Mutations in a nanobody against a Tsukamurella metal-binding domain protein

The nanobody covers a patch of helices and loops, where aromatic and aliphatic side chains lie among charged ones, on the mycothiol-dependent maleylpyruvate isomerase metal-binding domain-containing protein of Tsukamurella. However plausible they look, all structures and binding effects described here are computed, not measured.

Target sequence: MTTSLWFDSIAADGARIAATDPAVLDRPVPSCPGWTVRDLVIHTGAANRWATMFLQAGPDSKERFAPDVSDAPDGAALLDWYSGVVAALLDELRAHDPDEPARAFIGRTRARFWMRRMTQEVSVHRWDLQNSLPGGAEPIDPAVAADGITELTQMQMPLIIGKQGLGDHLDGATIAVVATDTGDEWVLRLRKDGVDVLGGEDALAPADVTLRGTASDLELVLWRRLPVDTVDLRGERSILDGLLDTLVI

Starting nanobody: EVQLVESGGGLVQAGGFLRLSCELRGSDLDFFASAWFRQAPGKEREFVAGMSFKTVYAEFVKGRFTISRDNAKSTVYLQMSSLKPEDTAIYFCARSFGARGLERPKAYYYWGRGTQVTVSS

Folding the sequences together gives this model.
């Protein structure tokens, strides 16, 4: 995924969030239990500001900080506040070469980590917001969703499984994820303490469970936003259920 | 290496107060959700209070406890007042990689070792 696609996605979905009707700010967000739309906007702004702070601090900084959102106003002004926050994020992201060193909560990385992370943060929370409204949510852009599945397999899955572990019956199990609209495929081998993304000959064997659907539906199922029945599942469902029970994102 | 360091536990009489502290060391998790859980002997671990950009309290707290943080010190606090013998437990702090599901232990991937709170009648 190119940097312009990341930046265009953040701009488009950020604008959708900022265009929210202020009358809905107190509505509950079903995909984020306990949150209102107001909470979602403040959280998303906090995340955007946090990424901005990491990029500004640079790869060698040891400064400790958390985003301050005490400036988030009440009422309709909150949406103008968010528009400013996401605009500042985009200005910062555009100032960096994607391959230059950067600092993140996962340690030393490259600036593209934040470009991808913030694309996913804004896109998934845009979906969450729209999902709280009568008109329903637009899907996540297919390319953005496929990149989000890649990120999940490269970062969140290894990190979470490494900390929580998987049950013995999941060790060695394989999952194929097949995006029918983009043609992307991910073949995962689960371990008690991690996950491998299989390629080449290792990926040719039939997986123990296969998920098929649009990239948007697949990402949302894996992010525990949509039920598994949203996608076509073949094989051992208990393997997927075990993974999802561990991925409390 | 991520480390959560609790302090402030101890023995206190009913009606008293304590302030628990939980310092995050070794990583930049300050944005993510923080929580306090407790476990009495023979009982399951139960949610007490959680915080991200907002706070959530278990119903049994009823305004007696306050969660707060000092971002400059990467420290989360639990101010406990009007303590009761049934508040006797080991109190654990926890951190997640997200902000959803604050009440669920499974949402938390880093745990402190716990600090004992004992409330005498």
């Amino acid at each position: 995924m190119t940097t312009s696609l990341w930046f265009d996605s953040i701009a488009a979905d950020g604008a959708r969030i900022a265009a929210t009707d202020p009358a809905v700010l107190d509505r509950p967000v079903p995909s984020c239990p306990g949150w209102t739309v107001r909470d979602l906007v403040i959280h998303t702004g906090a995340a955007n500001r946090w990424a901005t702070m990491f990029l500004q601090a640079g790869p060698d900084s040891k400064e400790r900080f958390a985003p301050d959102v005490s400036d988030a106003p009440d009422g309709a002004a909150l949406l103008d506040w968010y528009s400013g926050v996401v605009a500042a994020l985009l200005d910062e992201l555009r100032a960096h070469d994607p391959d230059e060193p950067a600092r993140a909560f996962i340690g030393r990385t490259r600036a593209r980590f934040w470009m991808r992370r913030m694309t996913q943060e804004v896109s998934v929370h845009r979906w969450d917001l729209q999902n709280s409204l009568p008109g329903g949510a637009e899907p996540i852009d297919p390319a953005v969703a496929a990149d989000g599945i890649t990120e999940l397999t490269q970062m969140q899955m290894p990190l979470i499984i490494g900390k929580q572990g998987l049950g013995d019956h999941l060790d060695g199990a394989t999952i194929a994820v097949v995006a029918t609209d983009t043609g992307d495929e991910w073949v995962l081998r689960l371990r008690k303490d991690g996950v491998d993304v299989l390629g080449g000959e290792d990926a040719l064997a039939p997986a123990d469970v296969t998920l098929r659907g649009t990239a948007s539906d697949l990402e949302l199922v894996l992010w525990r936003r949509l039920p598994v029945d949203t996608v076509d599942l073949r094989g051992e469902r208990s393997i997927l259920d075990g993974l999802l029970d561990t991925l409390v994102i | 290496e991520v480390q959560l360091v609790e302090s402030g536990g101890g023995l206190v009489q009913a009606g008293g107060f304590l302030r628990l502290s939980c310092e995050l060391r070794g990583s930049d998790l300050d944005f993510f959700a923080s929580a306090w859980f407790r476990q009495a002997p023979g009982k399951e671990r139960e949610f007490v209070a959680g915080m991200s950009f907002k706070t959530v309290y278990a119903e049994f707290v009823k305004g007696r406890f306050t969660i707060s943080r000092d971002n400059a010190k990467s420290t989360v606090y639990l101010q406990m007042s009007s303590l009761k013998p049934e508040d006797t437990a080991i109190y654990f702090c926890a951190r997640s990689f997200g902000a959803r599901g604050l009440e669920r232990p499974k949402a938390y991937y880093y745990w402190g070792r716990g600090t004992q709170v004992t409330v005498s009648s």

Numbering is sequential along each chain. Mutations are always in the binder, and each step is compared with the reference, the best design so far.

Step 1 makes A107→G/Y109→H in CDR3. A107 grazes target V248, while Y109 lies against target I160, K163 and Q164 and hydrogen-bonds to the V248 backbone. The variant is predicted to outperform the starting design and becomes the reference. H109 keeps the packing but lacks the hydrogen bond, and G107 still grazes V248, so the contacts do not explain the gain.

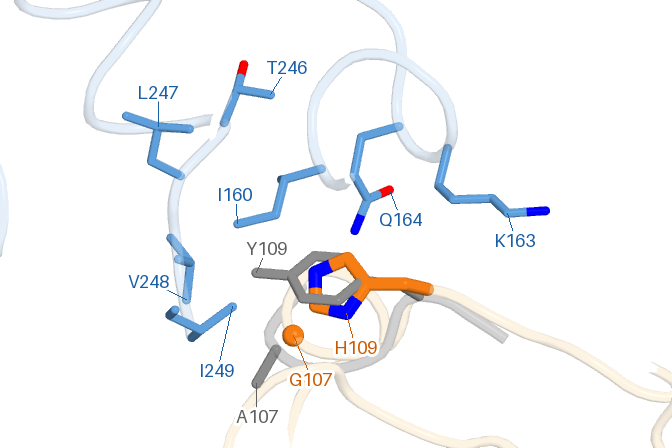
A107→G/Y109→H near target I160, K163, Q164 and V248, with old side chains gray, new ones orange and target residues blue. Here and below, any dashes link polar atoms that lie close in one sampled model; some don't hold up in repeat predictions, and the text doesn't count them.

Step 2 makes F31→I/R100→W. F31 in CDR1 sits among target H43, A46, A47, W50 and P67; R100 in CDR3 rests on target C32 and W35 and hydrogen-bonds to the I249 backbone. Carrying both, the binder is predicted to bind worse. I31 hardly reaches W50, and W100 adds contact with target P33 but loses the hydrogen bond. Either loss could be responsible.

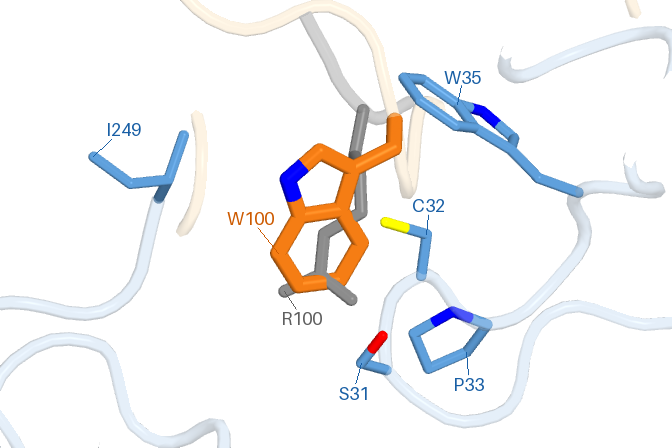
R100→W beside target C32, P33, W35 and I249.

Step 3 makes A33→G, at a CDR1 position with no lasting target contact. The mutation is expected to improve binding and is kept. G33 makes no contact either, but the loop rearranges. Binder D28 leaves target F54, R103 and F105, while binder D30 reaches F54 and binder L29 engages target I106 and the R64 backbone. In this new reference, binder F32 occupies the pocket that F31 held. Glycine's backbone freedom probably permits the shift.

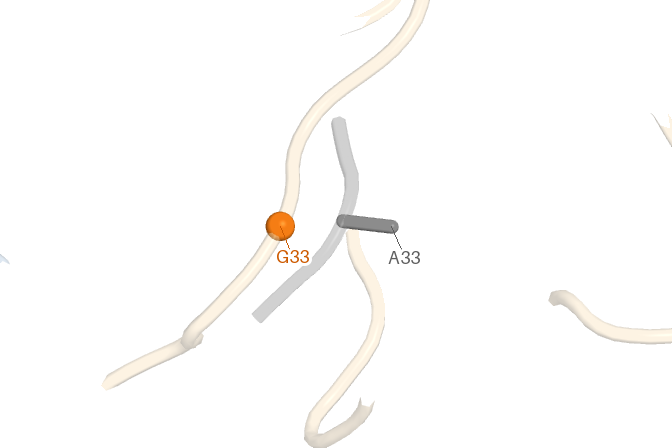
A33→G, with no target residue close enough to draw.

Step 4 makes G107→A, where glycine just brushes target V248. Against the target, the variant is predicted to perform worse. Alanine's own contact is equally slight, but in CDR1, D28 returns to target F54 and R103, and the contacts gained by L29 and D30 disappear. That reversal may explain the loss, though its link to a CDR3 methyl group is unclear.

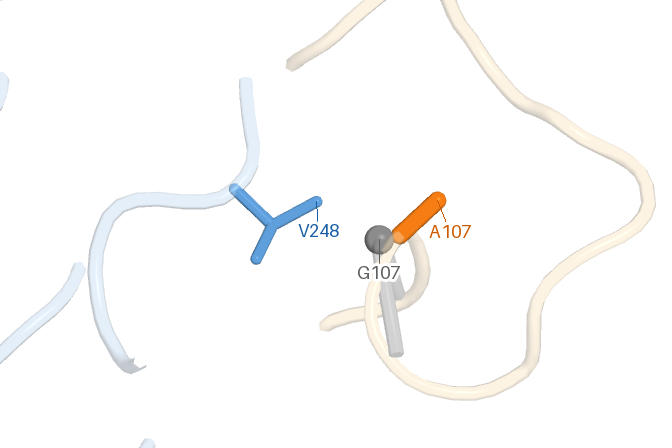
G107→A next to target V248.

Step 5 makes F53→L/G107→T. F53 in CDR2 spans target W35, D39, I42 and H43, and G107 lies at the edge of V248. Swapped into the reference, the pair impairs predicted binding. L53 retains only I42 and H43, T107 gains nothing, and CDR1 reverts again. Reduced coverage at position 53 is one plausible cause.

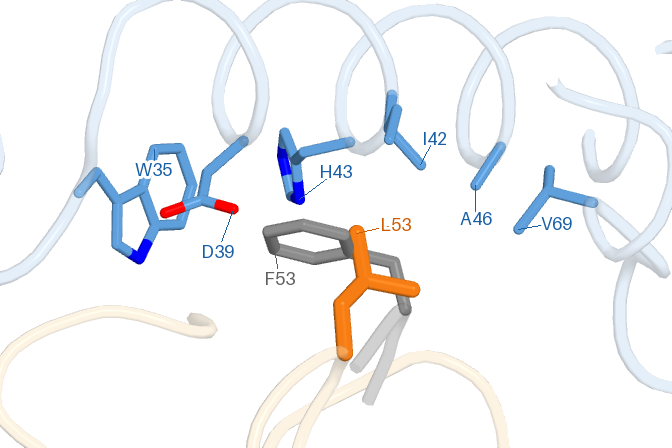
F53→L among target W35, D39, I42 and H43.

Step 6 makes F53→V/R100→K. F53 covers the same four residues, while R100 contacts target C32 and W35 and hydrogen-bonds to the S31 backbone. The models indicate a probably worse binder. Both replacements keep these partners, although hydrogen bonds from binder D30 to target F105 and binder H109 to target Q164 vanish. Valine may offer too little surface, but this step cannot separate the mutations.

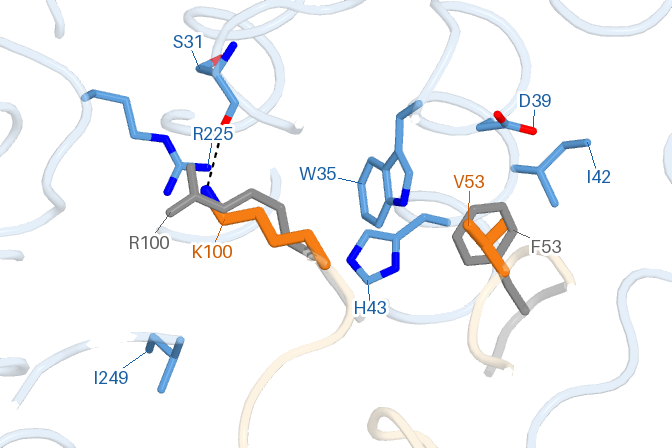
F53→V/R100→K with target S31, W35, D39, I42 and H43.

Step 7 makes F53→M alone, replacing the ring that bridges target W35 and the helix bearing D39. The variant is predicted to underperform the reference. M53 reaches W35, I42 and H43 but not D39, and CDR1 reverts. A flexible chain probably fits this surface less well than a flat ring.

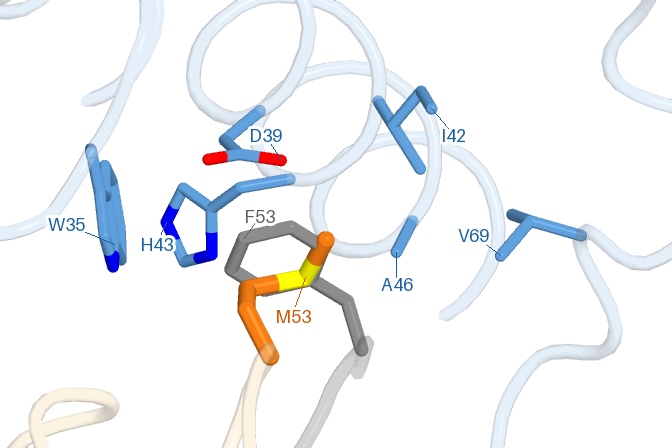
F53→M against target W35, D39, I42 and H43.

Step 8 makes R104→D/H109→Y. R104 skims target V248 and I249; H109 here contacts target I160 and Q164 and hydrogen-bonds to Q164 and the V248 backbone. With both mutations, the binder is predicted to bind far worse. D104 only skims V248, Y109 trades the Q164 hydrogen bond for contact with target K163, and CDR1 reverts. The charge reversal, the larger ring or both may be at fault.

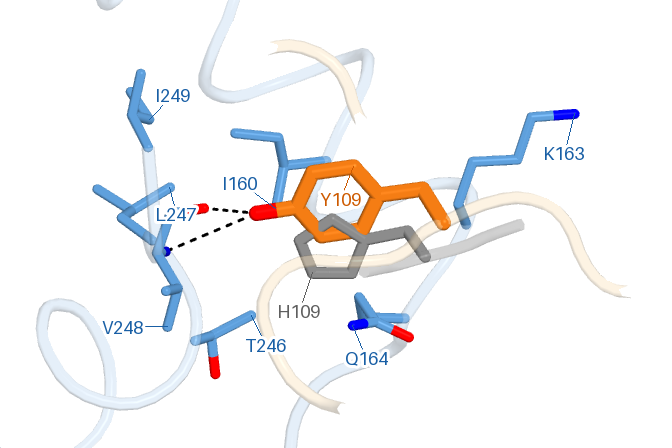
H109→Y near target I160, K163, Q164 and V248.

Step 9 makes R100→K alone, where arginine lies on target C32 and W35, bonds to the S31 backbone and approaches the like-charged R225. The mutation is expected to leave binding about as it is and is not adopted. Lysine reproduces all these interactions, suggesting that either long, basic side chain serves. This points to valine as the liability in step 6.

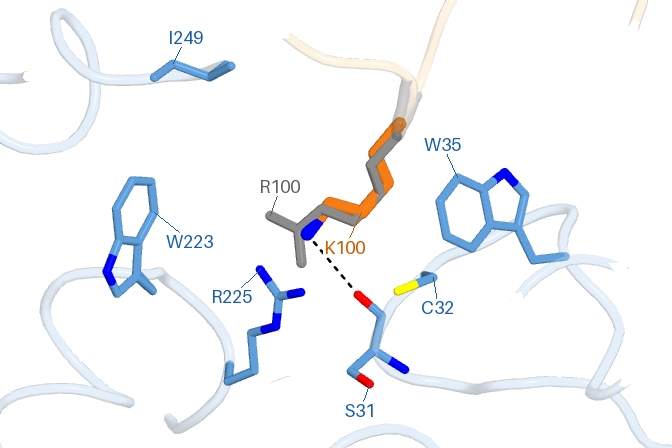
R100→K with target S31, C32, W35 and R225.

Step 10 makes F32→Y, in the pocket formed by target H43, A46, A47, W50 and P67. Predicted performance is on par with the reference, which stands. Y32 hydrogen-bonds to the side chain and backbone of H43 but loses A46. The new bonds may merely repay the cost of burying a hydroxyl.

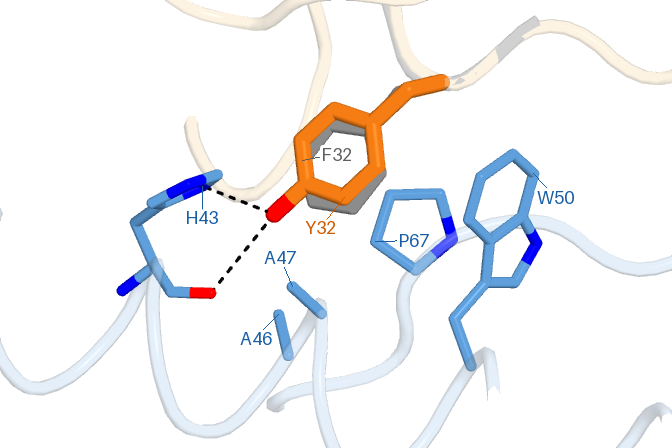
F32→Y among target H43, A46, A47, W50 and P67.

Step 11 makes S27→L/D30→K. The S27 backbone hydrogen-bonds to target R64. D30 forms salt bridges with target R64 and R103, lies against W50, F54 and F105, and shares a backbone hydrogen bond with F105. Introduced together, the mutations severely impair predicted binding. The binder shifts position, with L27 on target I106 and K30 on R64 and F65, and both salt bridges are gone. A positive charge probably suits the two arginines poorly, although leucine may contribute.

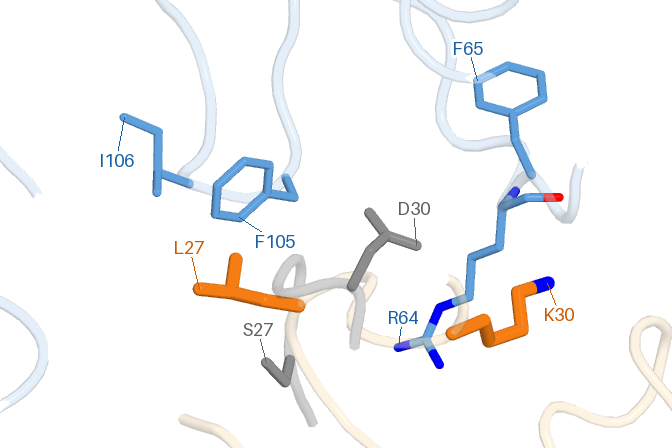
S27→L/D30→K near target R64, F65, F105 and I106, with the old binder laid onto the new pose.

Step 12 makes G107→A/Y108→E. G107 grazes target V248, and Y108 has no stable target contact. The result is probably a better binder, by prediction, and becomes the reference. A107 brushes target Q164 and V248, while E108 takes over I160 from H109, whose backbone now hydrogen-bonds to target K163. Alanine alone was unfavorable in step 4, so glutamate or the combination likely matters. An acid may suit the vicinity of K163, though no salt bridge appears.

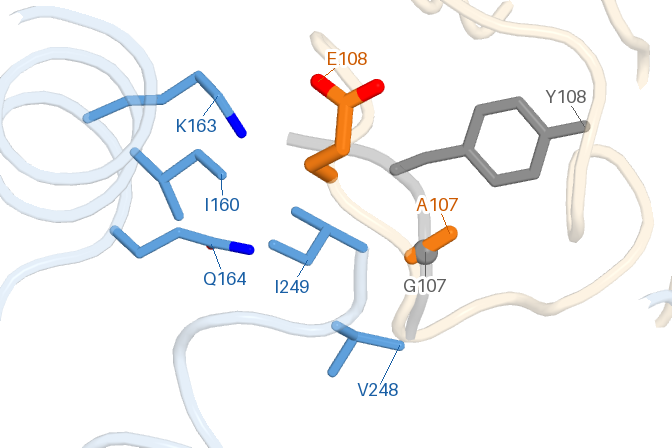
G107→A/Y108→E near target I160, K163, Q164 and V248.

Step 13 makes F32→Y/F53→Y, at the rings flanking target H43, one beside W50 and the other beside W35. The variant is predicted to fall far short of the reference. Y32 bonds to H43 as before, and Y53 hydrogen-bonds to W35 but leaves D39. Binder K54 loses its packing on target D39 and its bond to the G34 backbone, and binder A99 leaves W35. Since Y32 was neutral earlier, the hydroxyl at 53, or the two together, probably disrupts this cluster.

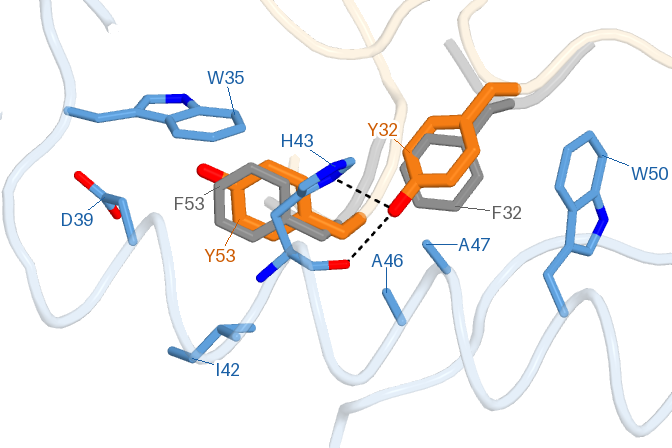
F32→Y/F53→Y with target W35, D39, H43 and W50.

Step 14 makes R104→N, where arginine now only skirts target P33. Carrying it, the binder is predicted to bind like the reference, which is retained. N104 only skirts target V248. Positive charge seems dispensable at this peripheral position, although that does not clear the aspartate of step 8.

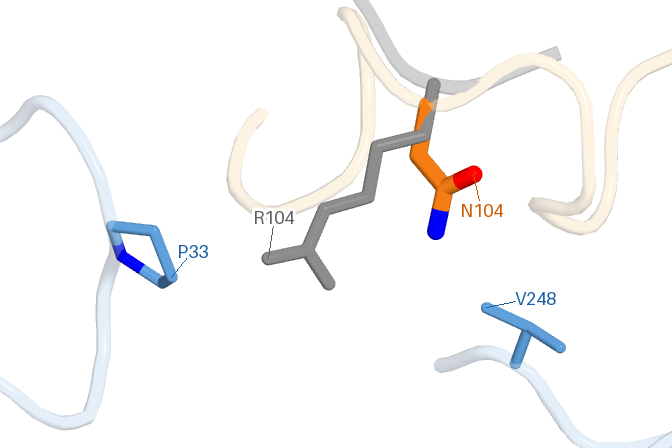
R104→N near target P33 and V248.

Step 15 makes F31→L/F32→M. F31 now has only marginal contact with target W50, whereas F32 fills the adjoining pocket. The pair is expected to weaken binding greatly. L31 makes no steady contact, and M32 retains only target W50 and P67, abandoning H43, A46 and A47. An underfilled pocket is the likely cause, though F31 may also support the loop.

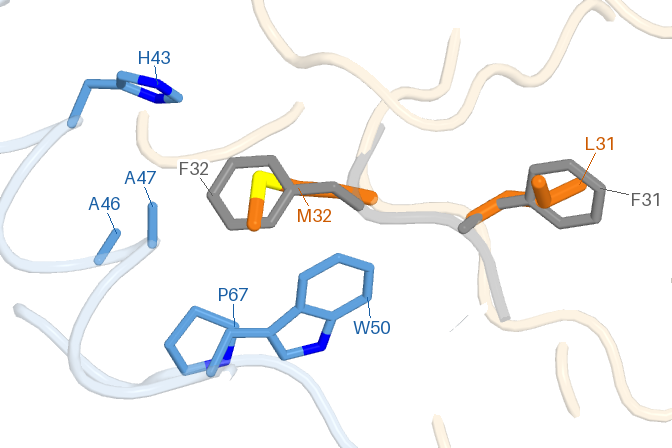
F31→L/F32→M beside target H43, A46, A47, W50 and P67.

Step 16 makes F32→Y/A99→S. F32 occupies its pocket, and A99 in CDR3 rests on target W35. The variant performs worse in the predictions. Both new hydroxyls hydrogen-bond to target H43, and S99 gives up W35. Given step 10, the loss probably reflects serine replacing a nonpolar contact, or two hydroxyls crowding one histidine.

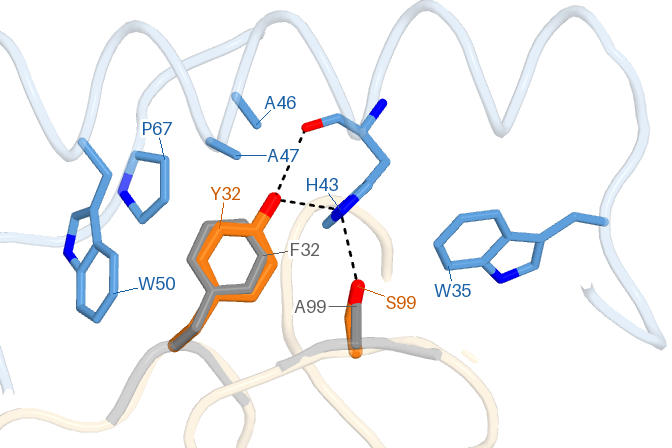
F32→Y/A99→S around target W35, H43 and W50.

Step 17 makes F53→L alone, at the ring covering target W35, D39, I42 and H43. Placed in the reference, it sharply impairs predicted binding. L53 contacts I42, H43 and A46 but loses W35 and D39. Every replacement tried here is smaller or more polar than phenylalanine, suggesting that the site favors a full, nonpolar ring.

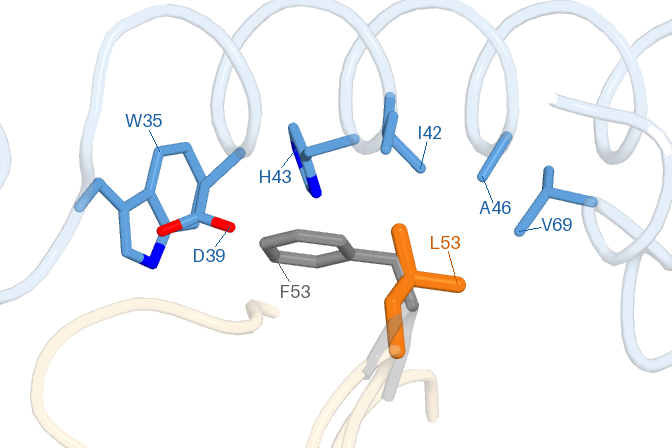
F53→L with target W35, D39, I42, H43 and A46.

The best design comes from step 12 and is predicted to bind far better than the start, with a confidently modelled interface. It carries A33→G/Y108→E/Y109→H, with position 107 back to alanine.

Final nanobody: EVQLVESGGGLVQAGGFLRLSCELRGSDLDFFGSAWFRQAPGKEREFVAGMSFKTVYAEFVKGRFTISRDNAKSTVYLQMSSLKPEDTAIYFCARSFGARGLERPKAEHYWGRGTQVTVSS

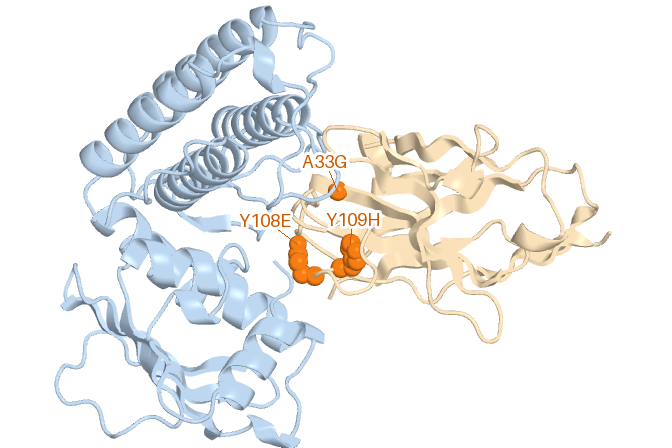
The final complex, with the target pale blue, the binder pale orange and side chains that differ from the start as orange spheres.

The predictions favor two aromatic anchors around target H43: phenylalanine at binder position 53, reaching W35 and D39, and phenylalanine or tyrosine at 32, beside W50 and P67. They favor glycine at 33 and a CDR1 arrangement that places L29 on target I106 and the acidic D30 between R64 and R103. Binder K54 pairs with target D39. In CDR3, the preferred pattern is alanine at 99 against target W35, arginine or lysine at 100, and E108 with H109 near target I160 and K163, while 104 tolerates asparagine. The changes to avoid are smaller or hydroxylated side chains at 53 and, on the evidence of paired mutations, loss of the ring at 32, lysine at 30, serine at 99, and D104 together with Y109.